# Substitutions in a minibinder against dihydrofolate reductase

Target, dihydrofolate reductase from Cytophagales: MKISIITARSKNGVIGSNNSLPWKMPSDLRFFKQTTIGHYILVGRKTYETFTVPLPDRPAFVLTTKSDYEPKYKQDKTISILEEGIQKAKEQNENELFIIGGGEIYKQALDKNLITHMYITEIDAIVEGDTFFPDFEESEWKIIRKDDFTAGEKNDYDYSFVFYEKK

Starting minibinder, 84 residues: VSEEERRLERELAEYVRRYDPYDLMMEFRGWFDYMALMALASAAERDPEEFGRVLVEEFLKAGGTLEQLAEIIRRAVEKARRRQ

This is the structural model for those sequences.
Amino acid sequence: MKISIITARSKNGVIGSNNSLPWKMPSDLRFFKQTTIGHYILVGRKTYETFTVPLPDRPAFVLTTKSDYEPKYKQDKTISILEEGIQKAKEQNENELFIIGGGEIYKQALDKNLITHMYITEIDAIVEGDTFFPDFEESEWKIIRKDDFTAGEKNDYDYSFVFYEKK
Amino acid sequence: VSEEERRLERELAEYVRRYDPYDLMMEFRGWFDYMALMALASAAERDPEEFGRVLVEEFLKAGGTLEQLAEIIRRAVEKARRRQ
């Protein structure tokens, strides 16, 4: 089973500011949907609580230490550790589990060496923010694919979709 | 639900049948967090009429007004027409 991070970050590593994004990148939103749809997602409780509707066809494992936490949506389940979400996804015959954040969840997953793949949208901008993608040792990762795009009319910045595989 | 609310629900549904819902949701940056924008855009692809109802409801809950929503929709339609 692939265990994949998916995120978008600026040149200076920003993935968020005050629980929002400091950019307008609709092509990244579409990429996120196209990549994750039909798969289980793993999400931290704080990020999950920002959902206004469930993500269609992406049942969530919500990571929290709160033992009495009830997810907002019927399709979603609570987990207490990352490994529980991985095991539950395997029991469902999942082929790719997506870890969608927040930043602390990305860091835990990387520190535990649980991640097999990363989908990183590299946004060609330096922006202010308060949440950052964790540092990782790039020599441990192979770039499988990199697709470069100009901003065009719709997006604020030039960007690349980069797909990493753990060596 | 007021008549104005129903009108805006229909306009939102009509937008996402004709134009890109991901472009529309960028006009709501500052009203909703990123994952909410993502979820709403994805829901719009699946069911435009339900999307219209949910977006009006959530926008009002976020403290928006029907006048603000109507202006956002008008600008989104204008931008979409220029892109064609």

The site on the target combined a hydrophobic surface (Leu21, Leu29, Phe32, Phe51, Val53 and Leu55) with charged residues, including Lys24, Asp28, Arg30, Lys33, Asp57 and Lys154. The starting binder engaged it mainly through helices 2 and 3 and the adjoining loops.

Structures and effects alike came from computational prediction, with nothing measured in a laboratory. Each trial made one substitution in the baseline, meaning the best binder design up to that point.

## Arginine 46 to histidine

Changing arginine 46 to histidine in helix 3 was predicted to be tolerated, and the baseline stayed as it was. Arg46 had formed a salt bridge with target Asp57, whereas histidine rested against target Pro56. The new packing may have offset the lost charge pair, or that pair may have contributed little.

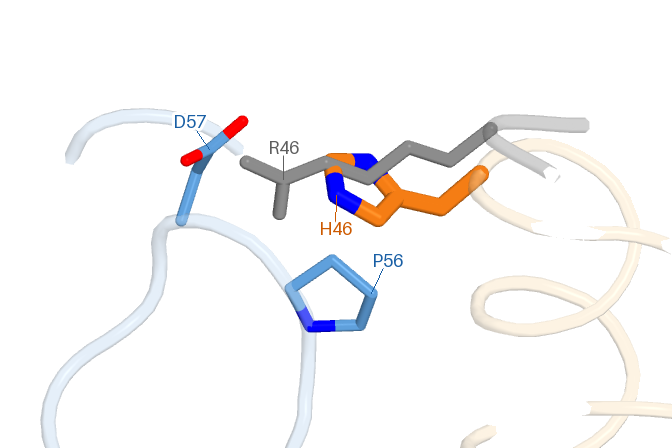
Arginine 46 to histidine, with the old side chain in gray, the new one in orange and target Pro56 and Asp57 in blue. Each close-up shows one of several predicted models, with close polar atoms joined by dashes; the text goes by what most predictions agree on, which may be fewer bonds.

## Tyrosine 22 to phenylalanine

The predicted effect of tyrosine 22 to phenylalanine was negative. Tyr22, in helix 2, had lain against target Leu29, Arg30 and Lys33, but the variant could not be placed reliably. Phenylalanine lacks only the hydroxyl, suggesting that this group mattered, although the contacts did not show how.

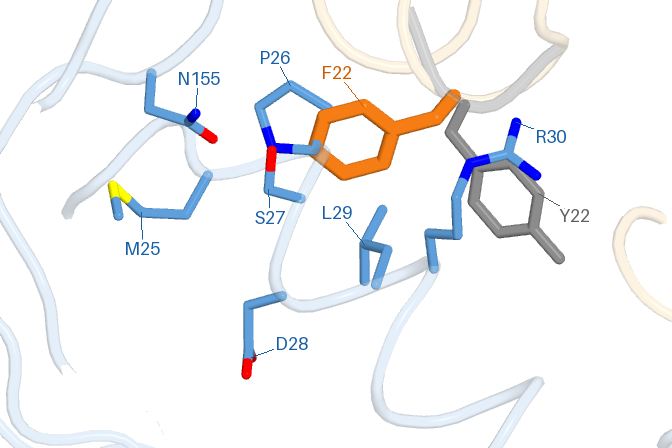
Tyrosine 22 to phenylalanine, overlaid on the earlier design's pose, with target residues including Pro26, Leu29 and Arg30.

## Phenylalanine 32 to serine

Computed binding went down when the binder's phenylalanine 32 was changed to serine. This loop residue had only grazed target Thr52, yet the variant's position on the target became uncertain. So slight a contact did not explain the loss; the ring may have supported the binder's own structure.

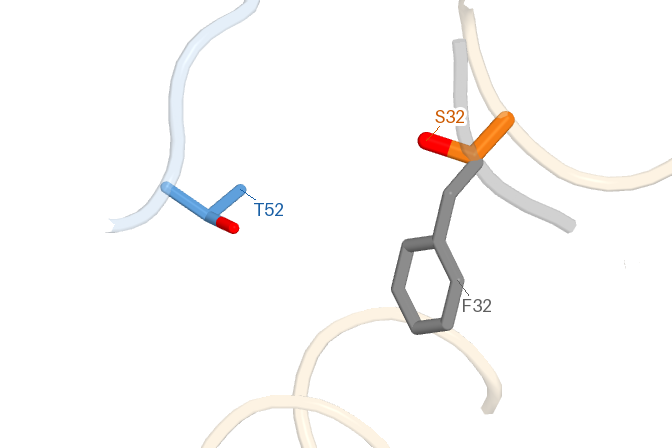
Binder phenylalanine 32 to serine, beside target Thr52.

## Tyrosine 22 to glutamine

Tyrosine 22 to glutamine was predicted to be damaging. No dependable binding arrangement emerged to replace the one in which Tyr22 met target Leu29, Arg30 and Lys33. Since neither a plain ring nor a polar amide sufficed, the position appeared to favor a ring and hydroxyl together, and tyrosine stayed.

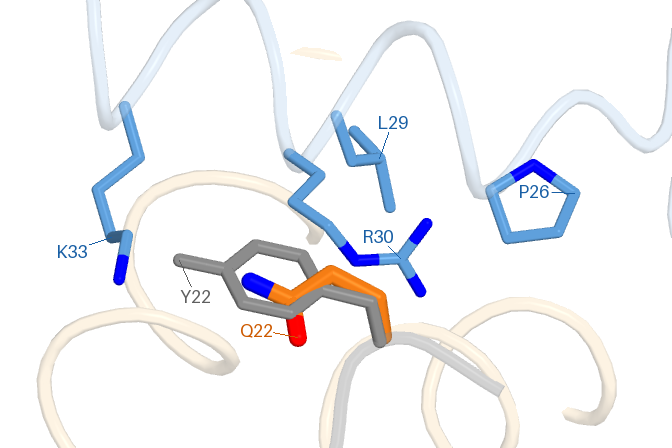
Tyrosine 22 to glutamine, with target Pro26, Leu29, Arg30 and Lys33.

## Aspartate 33 to proline

Aspartate 33 to proline had a positive predicted effect and entered the baseline. Asp33 had touched target Asn19 and Thr50, while proline kept only the Thr50 contact in this trial. With no contact added, the benefit plausibly came from proline stiffening the loop just before helix 3.

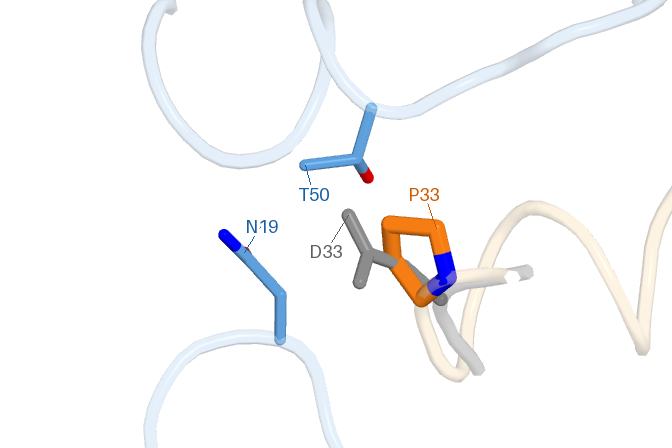
Aspartate 33 to proline, near target Asn19 and Thr50.

## Serine 42 to glycine

Serine 42 to glycine lowered computed binding. Serine had packed against target Pro56 and hydrogen-bonded to target Arg58. Glycine scarcely reached Pro56, and the salt bridge from binder Arg46 to target Asp57 also disappeared. Besides removing contacts, the flexible glycine may have loosened this part of helix 3.

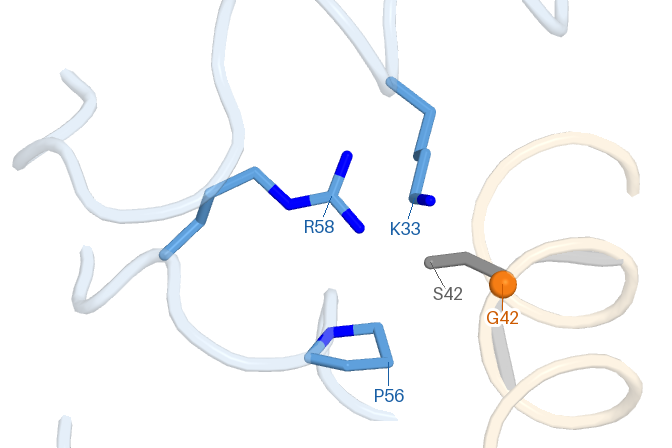
Serine 42 to glycine, with target Lys33, Pro56 and Arg58.

## Aspartate 20 to glutamine

For aspartate 20 to glutamine, the predicted effect was negative. The loop aspartate had formed salt bridges with target Arg30 and Lys154, whereas neutral glutamine offered only a hydrogen bond to Arg30. Gains elsewhere, including binder Met35 against target Ile100, did not compensate, which pointed to a role for the negative charge.

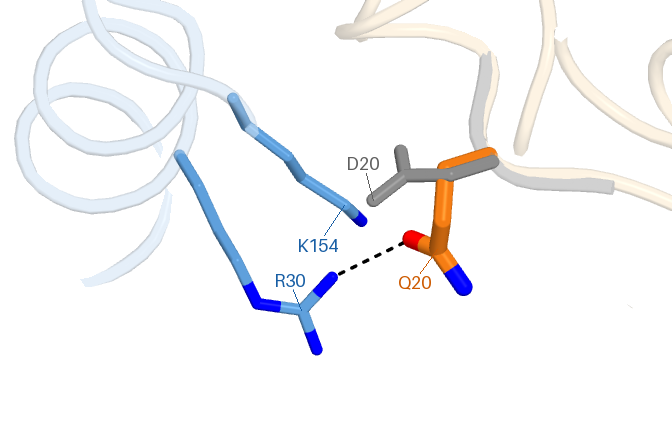
Aspartate 20 to glutamine, beside target Arg30 and Lys154.

## Alanine 39 to threonine

Computed binding went up sharply with alanine 39 to threonine, which was carried forward. Threonine preserved this helix 3 position's contacts with target Val53 and Leu55, reached target Phe51 and formed hydrogen bonds with target Thr52, including its backbone. Its methyl and hydroxyl groups apparently suited a loop offering both hydrophobic side chains and polar partners.

Elsewhere, binder Arg29 gained a backbone-to-backbone hydrogen bond with target Leu21 and binder Met26 met target Met25, while binder Leu40 lost contact with target Val53.

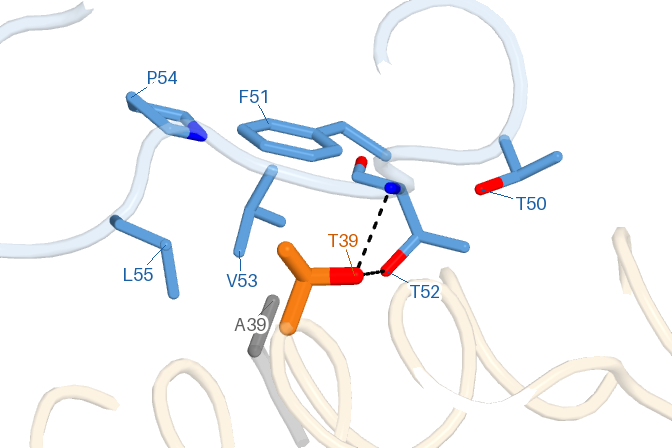
Alanine 39 to threonine, with the target segment from Thr50 to Leu55.

## Aspartate 20 to glycine

Changing aspartate 20 to glycine was predicted to be damaging. The salt bridges to target Arg30 and Lys154 vanished, and glycine made no lasting contact in their place. As with glutamine, the likely cost was the loss of a carboxylate facing this basic patch.

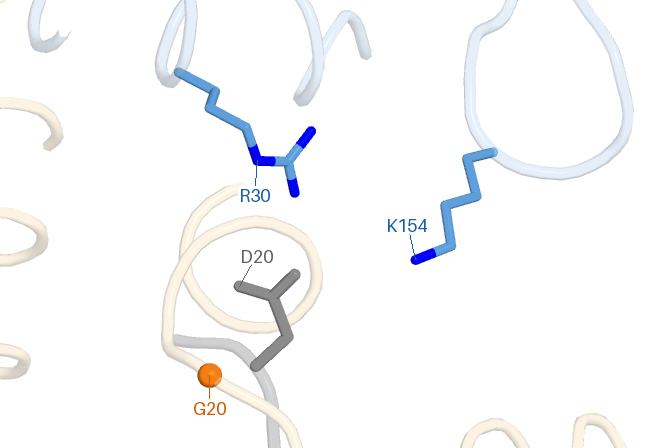
Aspartate 20 to glycine, with target Arg30 and Lys154.

## Alanine 62 to lysine

Alanine 62 to lysine, in helix 4, was predicted to be advantageous and joined the baseline. Alanine had made no consistent contact, and lysine merely brushed target Asn19. The contacts therefore left the gain unexplained, though an effect on the binder's own helix or surface charge was possible.

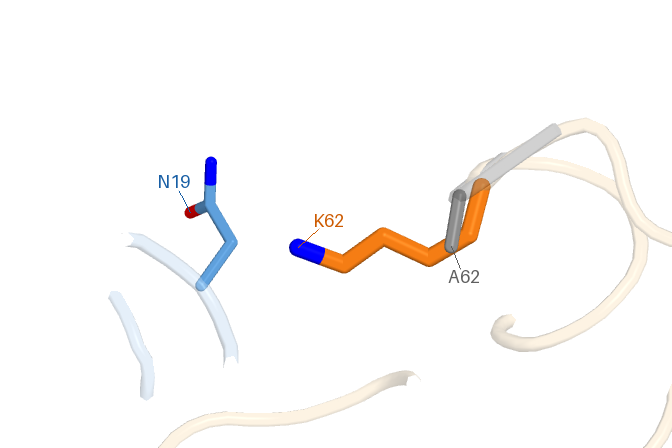
Alanine 62 to lysine, near target Asn19.

## Alanine 43 to leucine

Computed binding was essentially unchanged by alanine 43 to leucine, and the substitution was not kept. Both residues sat against target Val53 from helix 3. Binder Val54 lost its own contact with that valine, so the larger side chain may simply have redistributed the packing.

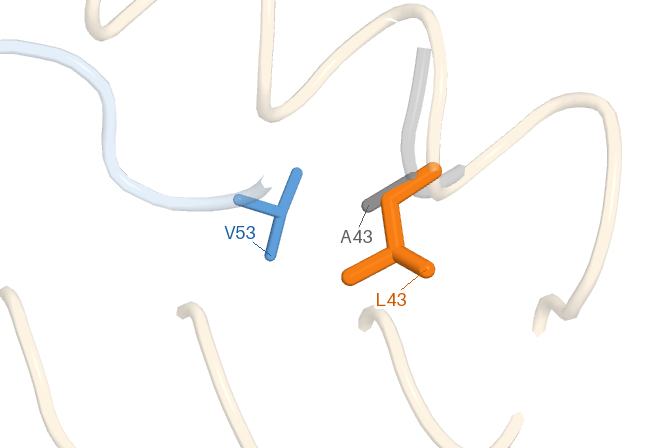
Alanine 43 to leucine, beside target Val53.

## Arginine 29 to leucine

Arginine 29 to leucine had a strongly negative predicted effect. From helix 2, Arg29 had paired its backbone with that of target Leu21 and lain along target Trp23 and Lys24. Leucine retained only the Lys24 contact and made a backbone hydrogen bond to target Ser20 instead.

Binder Tyr34 also lost its hydrogen bond to target Asp28 and its packing against target Phe32. The damage thus seemed to reflect a wider shift of the interface.

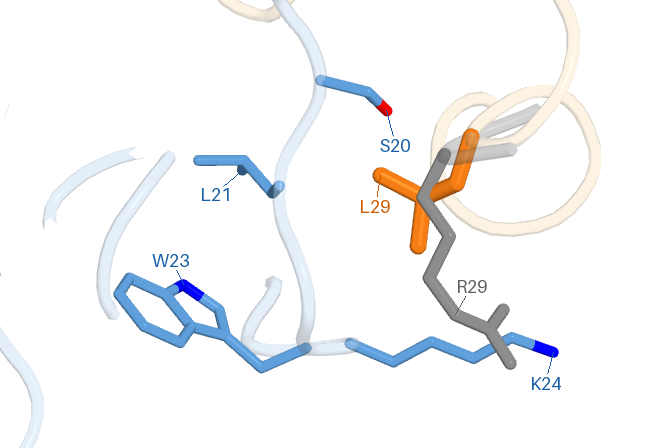
Arginine 29 to leucine, with target Ser20, Leu21, Trp23 and Lys24.

## Methionine 38 to alanine

Methionine 38 to alanine was predicted to be tolerated but did not replace the baseline. Methionine had reached from helix 3 to target Leu29, Phe32 and Lys33, of which alanine touched only Phe32. Binder Met25 came into contact with target Leu29, perhaps making up for the missing bulk.

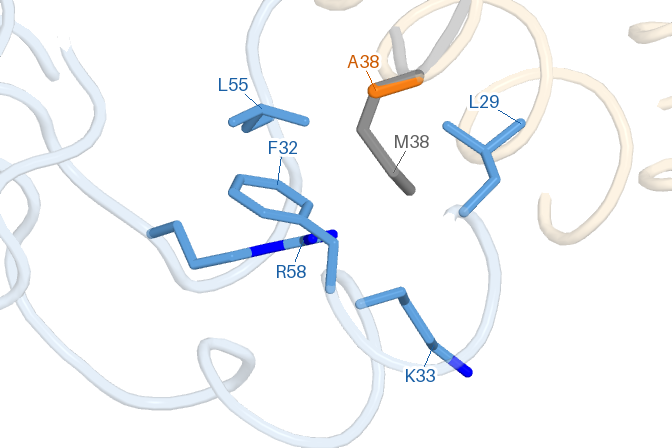
Methionine 38 to alanine, with target residues including Leu29, Phe32 and Lys33.

## Arginine 29 to tyrosine

With arginine 29 to tyrosine, computed binding went down steeply. Tyrosine contacted target Leu21 and Lys24 and hydrogen-bonded to the Leu21 backbone, but the backbone-to-backbone pairing was gone. As with leucine, binder Met26 left target Met25 and binder Tyr34 left target Phe32. A branched or aromatic side chain may have fitted poorly where flexible arginine could adapt.

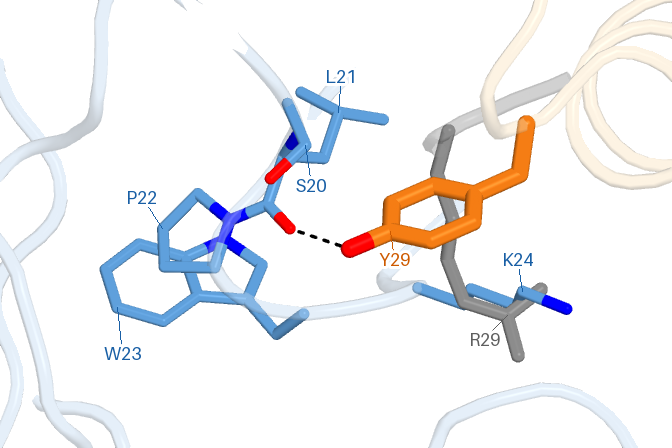
Arginine 29 to tyrosine, with the target segment from Ser20 to Lys24.

## Arginine 29 to alanine

The predicted effect of arginine 29 to alanine was neutral, so arginine remained. Alanine gave up the packing against target Trp23 and Lys24 but preserved the backbone pairing with target Leu21, to which binder Phe32 added its own backbone hydrogen bond. Across the variants at position 29, that pairing appeared to matter more than the side-chain contacts.

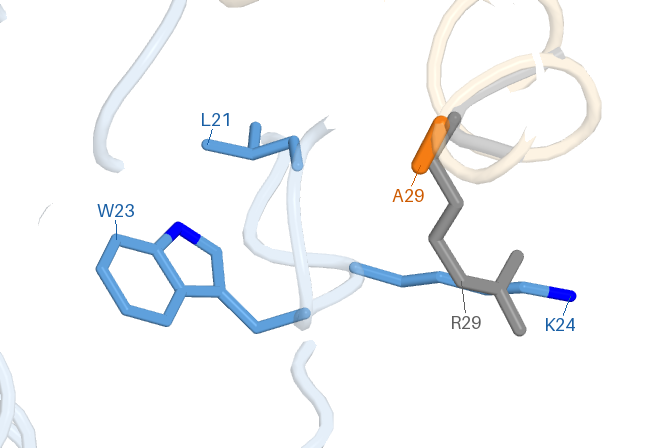
Arginine 29 to alanine, near target Leu21, Trp23 and Lys24.

## Tyrosine 34 to tryptophan

Tyrosine 34 to tryptophan, in helix 3, was predicted to be damaging. Tryptophan maintained the packing against target Leu21, Leu29 and Phe32 but lost the hydrogen bond to target Asp28. This suggested that tyrosine's hydroxyl served an acidic group amid hydrophobic residues in a way the larger ring could not.

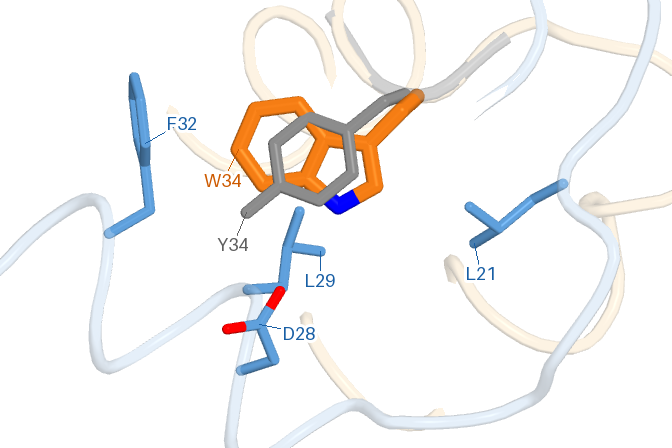
Tyrosine 34 to tryptophan, with target Leu21, Asp28, Leu29 and Phe32.

## Lysine 79 to glutamine

Lysine 79 to glutamine left computed binding about level and was not adopted. Lys79, in helix 5, had placed a positive charge near target Lys24, which glutamine touched only lightly. Any repulsion between the lysines was probably too weak to matter.

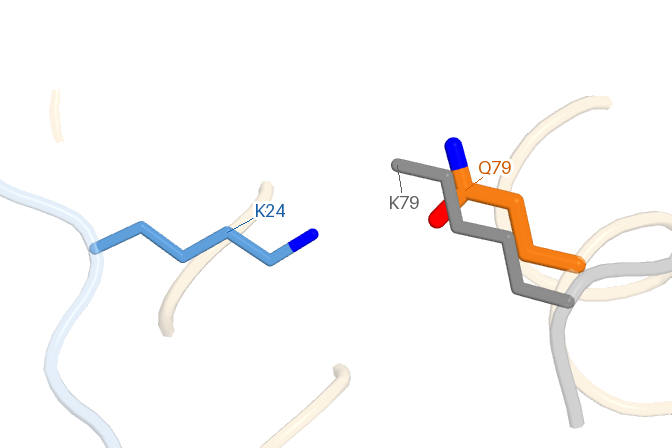
Lysine 79 to glutamine, beside target Lys24.

## Threonine 39 to alanine

The predicted effect of reverting threonine 39 to alanine was strongly negative, and threonine was retained. Alanine still met target Val53 and Leu55 but lost the Phe51 contact and the hydrogen bonds to Thr52. The backbone pairing of binder Arg29 with target Leu21 also disappeared, supporting the inference that Thr39 helped seat the wider interface.

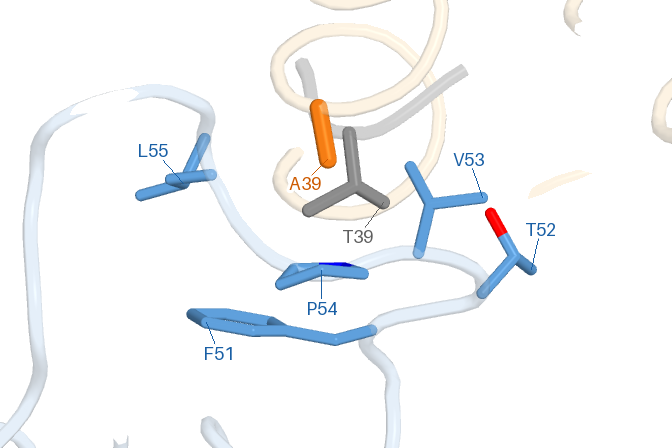
Threonine 39 to alanine, with the target segment from Phe51 to Leu55.

## The resulting design

The best design overall was: VSEEERRLERELAEYVRRYDPYDLMMEFRGWFPYMALMTLASAAERDPEEFGRVLVEEFLKKGGTLEQLAEIIRRAVEKARRRQ

It combined aspartate 33 to proline, alanine 39 to threonine and alanine 62 to lysine. Its computed binding was far better than that of the starting design, and its interface was predicted with confidence.

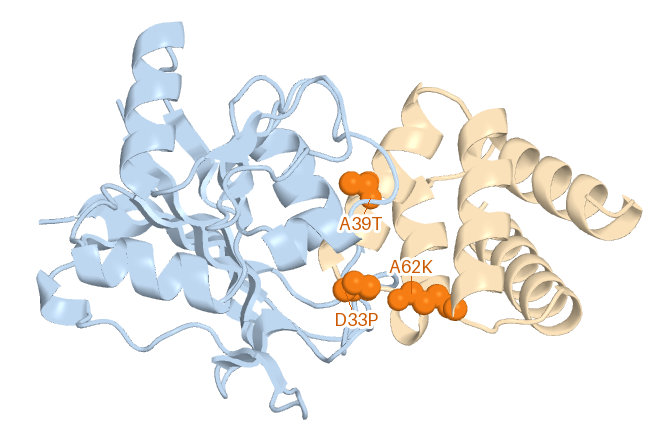
The final complex, with the target in pale blue, the binder in pale orange and side chains that differ from the start as orange spheres.

## What the predictions favored

The clearest preference was for threonine at binder position 39, combining packing and hydrogen bonding along the target loop from Phe51 to Leu55. The predictions also favored aspartate at binder position 20 facing target Arg30 and Lys154, tyrosine at 22 against target Leu29 and Arg30, and tyrosine at 34 bonded to target Asp28. Binder Pro33 and Lys62 helped for less evident reasons.

Binder position 29 accepted arginine or alanine, both of which preserved the backbone pairing with target Leu21, and positions 38, 43, 46 and 79 tolerated the substitutions tried. The predictions argued against leucine or tyrosine at binder position 29, serine at 32 and glycine at 42, and against giving up the charge at 20 or the hydroxyl-bearing side chains at 22, 34 and 39.